User: The target is a DUF4936 domain-containing protein from unclassified Betaproteobacteria.

Target sequence: MNYYVYYKLDPQAVLVARSRINELFEKIQQQFGVQGRWMRRRDDPTTYMEVYEGVKDETAFEAVMATEGPAVAPNRRLERFVSA

Starting antibody Fv, with heavy (HC) and light (LC) chains each numbered sequentially: VH: EVQLVESGAEVKKPGASVKVSCKASGYTDSYDEMHWVRQAPGQRLEWMGWIYIYSDLTKYSQKFQDRVTITRDTSASTAYMELSSLRSEDTAIYYCARLTLEPESTSGQNLFVVRWYWGQGTLVTVSS VL: QSALTQPASVSGSPGQSITISCTGTSSDIEYFDVASWFQQHPGKAPKLMLYDVKRRASGVSSRFSGSKSGNTASLTISGLQAEDEADYYCSSPTKDSPTVFGGGTKLTVL

Co-folded model of the target and the binder:
């Protein structure tokens, strides 16, 4: 499963979110073997996205996202994608 | 790699204004803050304010808030600091300092690290 | 006014170790793991020495190390050399503001 998680961050919150992203990506890599990517929307620079591709244990991954994700940003949106 | 180049030294009279420019030579897709910091002769660094490069969000030190304006021109990769109503005590070197978030790969792990870059300084002399 | 408190001066002898403190609050130093340290020699622009509390910038000697405990970040310089004599500044993001700086510490090597 491929996961795309997005939210908005005020500029003053980005340095906190950066620290939390480093921690979250390390945990996801250790537990699921998946390397996360953190991106900023070009046309709306307050919008950020986390990308996690090739996740096998969906139940465990979504549980970790629900528990650990809020430390990065509030009001997170999670989308699930498969190959077309 | 980001390098910062500031405008040349200036001599001003009391009551005038000065506008110092700071041009970044490299682009980044990451978070960018431009800070302005001055240093009078023999004194410590004194923070004046900052701007978020991708918007008009600014914050100023209480000491300077009535006289300082920080702006940016994103198309020219340039930030500006304008200080008005100059006094002799405003004689100082004016630095721009850029904080960026940059990816750093070590041992296959992606980290987002904080980097600081400093301009060479602009001497502003206020004398009659 | 600075949000981060540093001692005005510290001194040490060649070959000794010294520590410079940077004390903030639960809203900055304690909350974040992103404190930075700058070195400034007279007439020169400041130089980044440490970032993310303990990470050395490129080309910085391993004699420079950093740590954090509670709301205090610390810069330790081991094996003091004459060229370490400079002003040292700390910085940190805050919950309410992007970044604040300390007032600076003058290091004298005697």
């Amino acid at each position: 499963m491929n996961y795309y998680v997005y939210y908005k961050l005020d500029p003053q919150a980005v340095l906190v979110a950066r620290s939390r992203i480093n921690e979250l990506f390390e945990k996801i890599q250790q537990q699921f073997g998946v390397q996360g990517r953190w991106m900023r929307r070009r046309d709306d620079p307050t919008t950020y996205m986390e990308v996690y591709e090739g996740v096998k244990d969906e139940t465990a991954f979504e549980a970790v996202m629900a528990t650990e994700g809020p430390a990065v940003a509030p009001n997170r949106r999670l989308e699930r994608f498969v190959s077309a | 790699e980001v390098q910062l180049v500031e405008s040349g030294a200036e001599v001003k009279k009391p009551g005038a204004s000065v506008k110092v420019s700071c041009k970044a030579s490299g682009y980044t897709d990451s978070y960018d803050e431009m800070h302005w910091v001055r240093q009078a002769p023999g004194q410590r660094l004194e923070w004046m304010g900052w701007i978020y490069i991708y918007s008009d969000l600014t914050k100023y030190s209480q000491k300077f808030q009535d006289r300082v304006t920080i702006t940016r021109d994103t198309s020219a990769s340039t930030a500006y600091m304008e200080l008005s109503s100059l006094r002799s005590e405003d004689t100082a070197i004016y630095y721009c300092a850029r904080l960026t978030l940059e990816p750093e790969s070590t041992s296959g792990q992606n980290l987002f690290v904080v980097r600081w870059y400093w301009g060479q300084g602009t001497l502003v002399t206020v004398s009659s | 006014q600075s949000a981060l408190t540093q001692p005005a001066s510290v001194s040490g002898s060649p070959g000794q170790s010294i520590t410079i403190s940077c004390t903030g609050t639960s809203s900055d130093i304690e909350y974040f793991d992103v404190a930075s340290w700058f070195q400034q020699h007279p007439g020169k622009a400041p130089k980044l020495m440490l970032y993310d509390v303990k990470r050395r910038a490129s080309g910085v000697s391993s004699r420079f190390s950093g740590s954090k405990s509670g709301n205090t970040a610390s810069l330790t310089i081991s094996g003091l050399q004459a060229e370490d004599e400079a002003d040292y500044y700390c910085s940190s993001p805050t919950k309410d503001s992007p970044t604040v700086f300390g007032g600076g510490t003058k290091l004298t090597v005697l």

All structures and binding changes here are computed predictions, unconfirmed by measurement.

What does HC Y31->R / HC L101->V do?

Reply: Y31 hydrogen-bonds to the target's P11 backbone and touches V14, while L101 lies against target L15 and R18. The pair is expected to reduce affinity. No reliable pose emerges; lost hydrophobic surface may be responsible, but the substitutions cannot be separated.

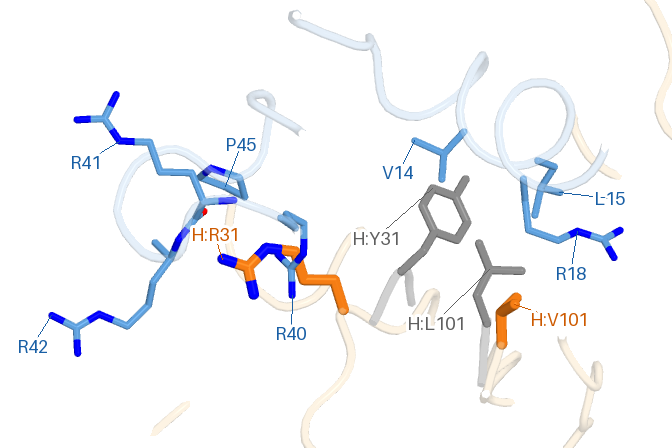
HC Y31->R / HC L101->V overlaid on the earlier pose near target V14, L15 and R18, with old side chains gray, new ones orange and target residues blue. Each close-up shows one of several predicted models, with close polar atoms joined by dashes; the text counts only contacts that most of the models share.

User: And HC L57->Y / LC D33->S?

Reply: L57 rests on target P11, and D33 sits near target E23, another negative charge. This variant is expected to enhance affinity and becomes the incumbent. Y57 keeps P11, S33 grazes target R20, and HC W50 and N110 gain contacts. Relieving repulsion and setting a ring against proline could both help.

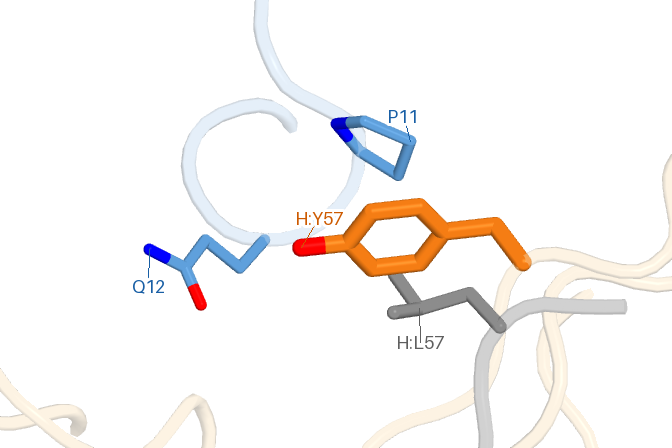
HC L57->Y with target P11 and Q12.

User: What about HC L101->F?

Reply: This CDR-H3 leucine now touches target R18. Affinity is expected to stay about level, so the incumbent stands. Phenylalanine also reaches target I21 and W38, but the binder repositions and sheds contacts with P11, R18 and G36 elsewhere, perhaps cancelling the gain.

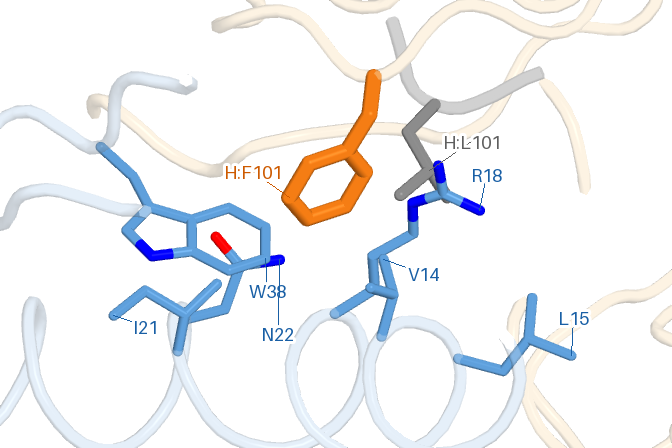
HC L101->F with target R18, I21 and W38.

User: How does HC N110->S / LC V34->Q fare?

Reply: N110 hydrogen-bonds to the target's G36 backbone, and V34 meets target V16. Together they are expected to reduce affinity sharply. The pose is uncertain, though a long polar glutamine may suit the nonpolar V16 poorly.

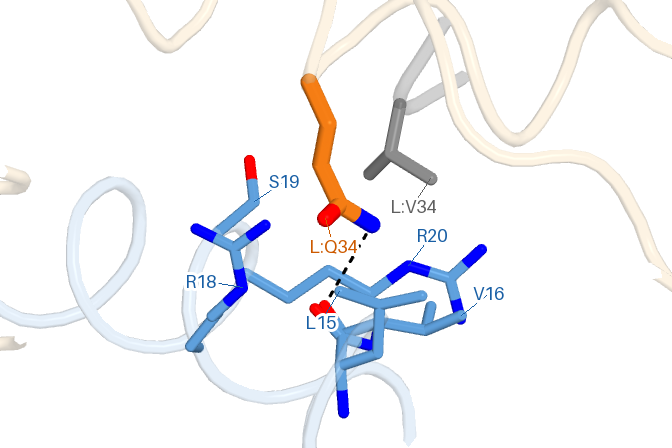
LC V34->Q near target L15 and V16.

User: What happens with HC G108->E?

Reply: The glycine only brushes target Q35. Glutamate is expected to reduce affinity. With no dependable pose, I can only infer that this CDR-H3 position needs glycine's flexibility or small size.

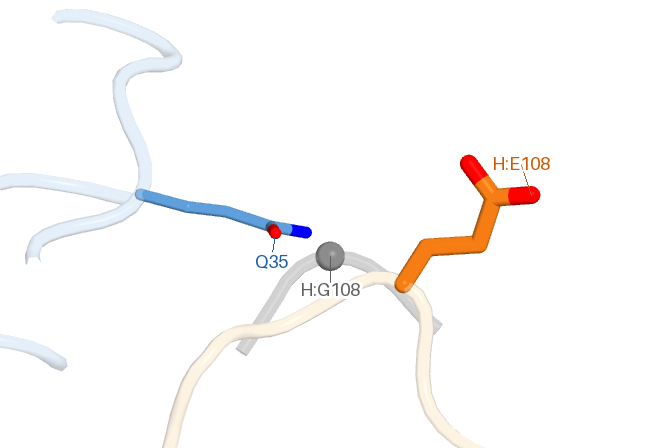
HC G108->E beside target Q35.

User: And HC L99->G / HC L111->Q?

Reply: L99 covers target L15, while L111 leans on target N22 and E26. Expect this pair to reduce affinity greatly. The complex cannot be modelled confidently, but one leucine side chain vanishes and the other turns polar, plausibly weakening CDR-H3's hold on the helix.

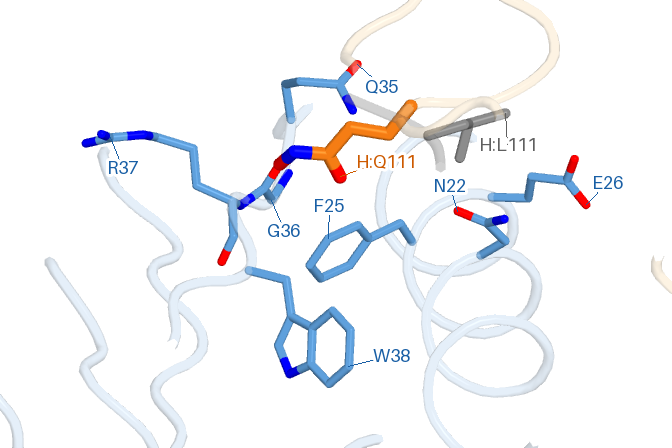
HC L111->Q near target N22, F25 and E26.

User: What of HC F112->W / LC K54->R?

Reply: F112 sits against target R18 and W38, its backbone hydrogen-bonded to N22; K54 has no lasting target contact. The combination is expected to enhance affinity and takes over as incumbent. W112 keeps the same partners and R54 stays unengaged. The broader indole may cover R18 and W38 better, although its effect is not isolated.

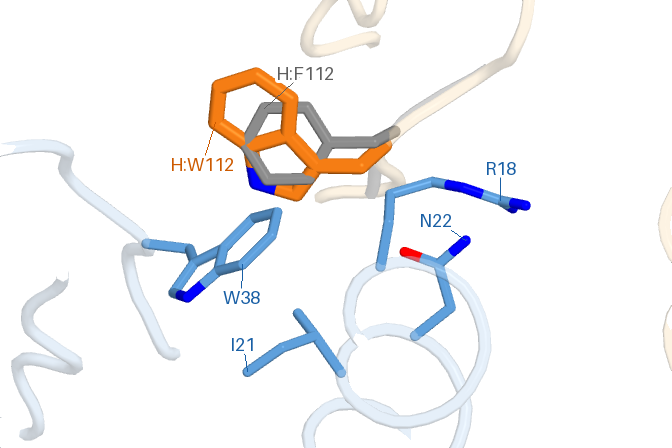
HC F112->W with target R18, N22 and W38.

User: How about HC Y31->Q / LC F32->D?

Reply: Y31 engages target P11 and V14; F32 touches target V16 and bonds to R20 through its backbone. This is expected to reduce affinity severely. Q31 moves to target R40, D32 disengages, and hydrogen bonds to Q12 and R20 disappear elsewhere. Polar replacements probably serve the two exposed valines poorly.

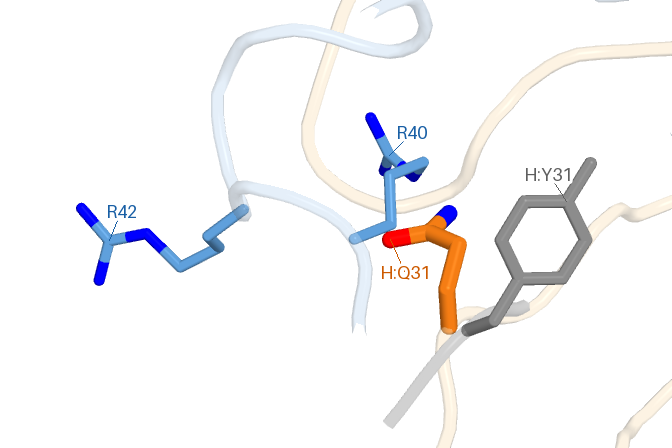
HC Y31->Q near target R40 and R42, with the old binder overlaid on the new pose.

User: And HC K59->N / LC S33->D?

Reply: K59 hydrogen-bonds to target Q12, and S33 skims target R20. The substitutions are expected to reduce affinity. The shorter N59 hardly reaches Q12, D33 again faces target E23, and LC F32 loses its bond to R20. Both the missing bonds and renewed repulsion may contribute.

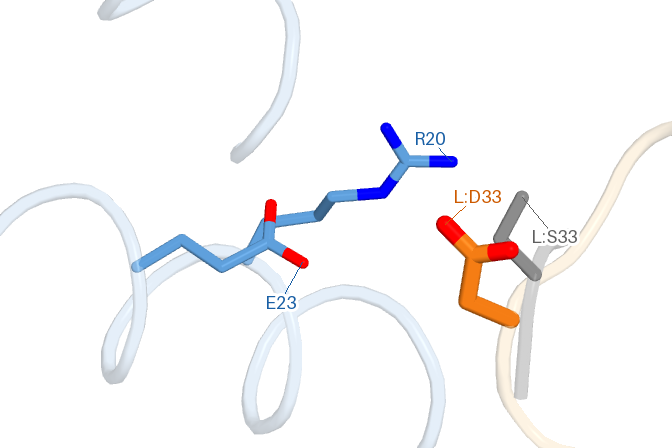
LC S33->D with target R20 and E23.

User: What does HC L111->N / LC F32->Y give?

Reply: L111 contacts target N22, while F32 contacts target V16 and R20. The variant is expected to reduce affinity substantially. Y32 preserves both contacts, whereas N111 lets go, and HC Y31 loses its bond to P11. Suspicion falls on the leucine's loss, though both polar replacements at 111 come with a second substitution.

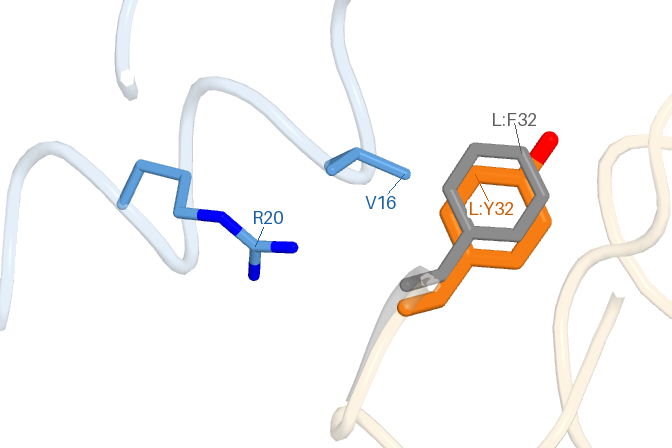
LC F32->Y with target V16 and R20.

User: What about HC Q109->V?

Reply: The glutamine lies against target E26. Valine is expected to enhance affinity greatly, making this the incumbent. It nestles among target F25, E26 and Q29, while HC S105 and N110 gain hydrogen bonds to target Q35. A compact hydrophobic group likely suits F25's ring and the neighbouring side-chain carbons, helping seat the loop.

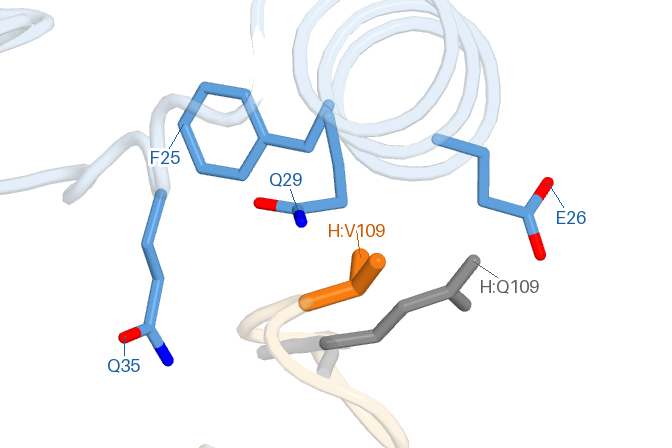
HC Q109->V with target F25, E26, Q29 and Q35.

User: And HC Y57->D / LC D52->Y?

Reply: Y57 covers target P11 and hydrogen-bonds to Q12; D52 forms a salt bridge with target R18. These are expected to reduce affinity steeply. No trustworthy pose results. Tyrosine cannot supply the charge that pairs with R18, and aspartate offers P11 little surface, so either could matter.

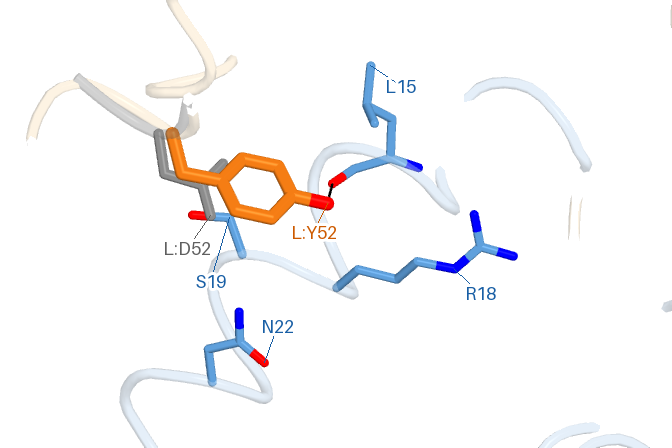
LC D52->Y near target R18 and S19.

User: How does HC Y31->F / HC N110->L do?

Reply: Y31 bonds to the target's P11 backbone and touches V14, while N110 hydrogen-bonds to target Q35 and G36. The pair is expected to enhance affinity and becomes the incumbent. Those bonds go, but F31 keeps V14 and L110 lies along Q35. HC Y52 and G108 gain bonds to target Y48 and Q35, while LC F32 loses its contacts. Nonpolar contact apparently suffices at both substituted positions.

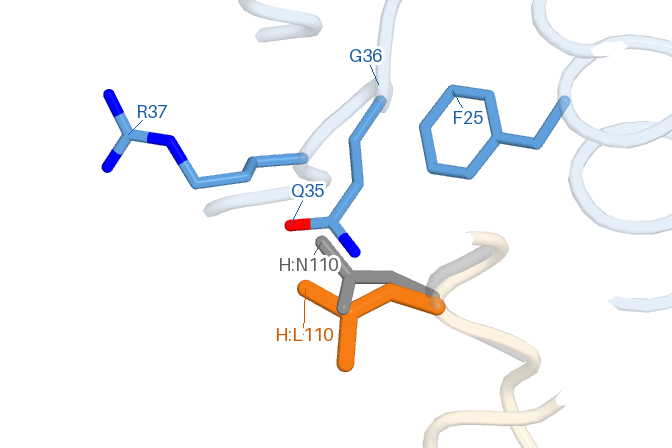
HC N110->L with target Q35, G36 and R37.

User: What about HC E33->Y / HC L101->F?

Reply: E33 just reaches target P11, and L101 rests on target R18. Affinity is expected to remain essentially unchanged, so the incumbent stays. Y33 grazes P11 and V14, and F101 adds target V14 and L15. The contacts do not explain why this brings no benefit.

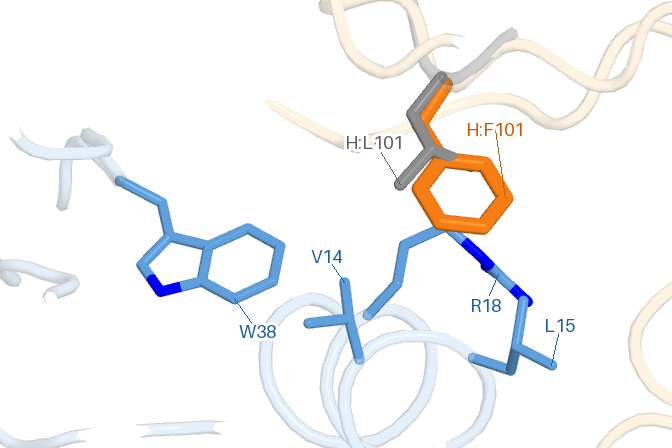
HC L101->F with target V14, L15 and R18.

User: And HC E33->Y / HC P103->E?

Reply: E33 brushes target P11; P103 has no consistent target contact. This pairing is expected to reduce affinity. Y33 meets target P11 and P45, E103 stays unengaged, and HC Y52 trades target P11 and Y48 for R40 and R42. Since Y33 also occurs in a neutral variant, losing proline's constraint on CDR-H3 may be the cost.

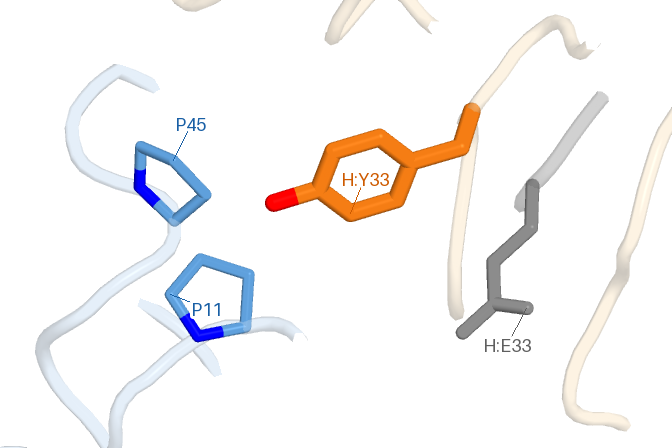
HC E33->Y with target P11 and P45.

User: What does LC V34->A / LC V53->A do?

Reply: V34 touches target V16, while V53 makes no sustained target contact. The alanines are expected to reduce affinity. A34 still meets V16 and adds L15, A53 stays clear, and LC R54 gains a salt bridge to target E26. These contacts leave the decline unexplained; the valines may support the light-chain loops.

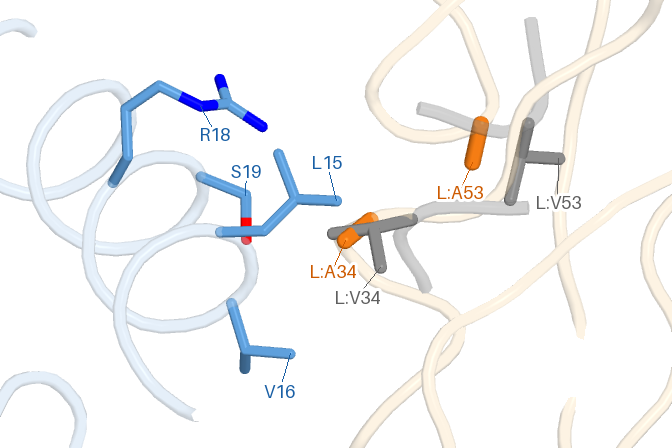
LC V34->A / LC V53->A near target L15, V16 and S19.

User: Which design is best overall, and what does this target want?

Reply: The best carries HC Y31->F / HC L57->Y / HC Q109->V / HC N110->L / HC F112->W / LC D33->S / LC K54->R, and is expected to enhance affinity greatly over the start.

Its sequence: VH: EVQLVESGAEVKKPGASVKVSCKASGYTDSFDEMHWVRQAPGQRLEWMGWIYIYSDYTKYSQKFQDRVTITRDTSASTAYMELSSLRSEDTAIYYCARLTLEPESTSGVLLWVVRWYWGQGTLVTVSS VL: QSALTQPASVSGSPGQSITISCTGTSSDIEYFSVASWFQQHPGKAPKLMLYDVRRRASGVSSRFSGSKSGNTASLTISGLQAEDEADYYCSSPTKDSPTVFGGGTKLTVL

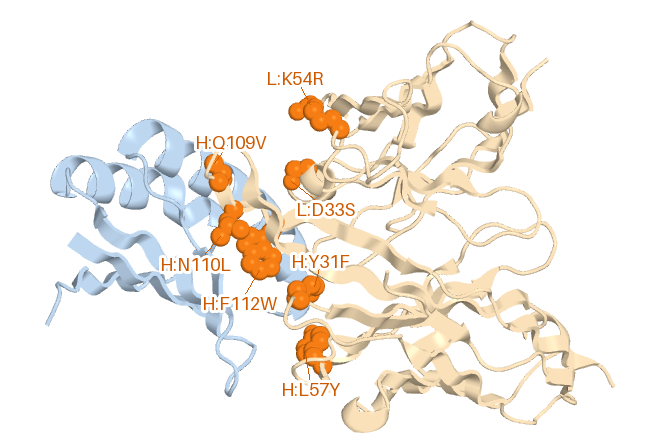
The final complex, with the target pale blue, the binder pale orange and side chains differing from the start as orange spheres.

The predictions favor a hydrophobic CDR-H3: L99 on target L15, L101 on R18, V109 against F25, L110 along Q35, L111 by N22 and E26, and W112 against R18 and W38. V109 is the one gain isolated to a single substitution. They also favor aromatic rings at HC 31 and 57, over target V14 and P11, and retaining LC V34 beside target V16.

Among polar contacts, they favor keeping LC D52 paired with target R18 and HC K59 bonded to Q12, with a neutral residue at LC 33 near E23. HC G108, and possibly P103, appear worth preserving for loop shape.

They argue against shrinking the hydrophobic contact residues or making them polar, and against an acid facing E23. Extra bulk at HC 33 or 101 adds contacts without a predicted gain in affinity.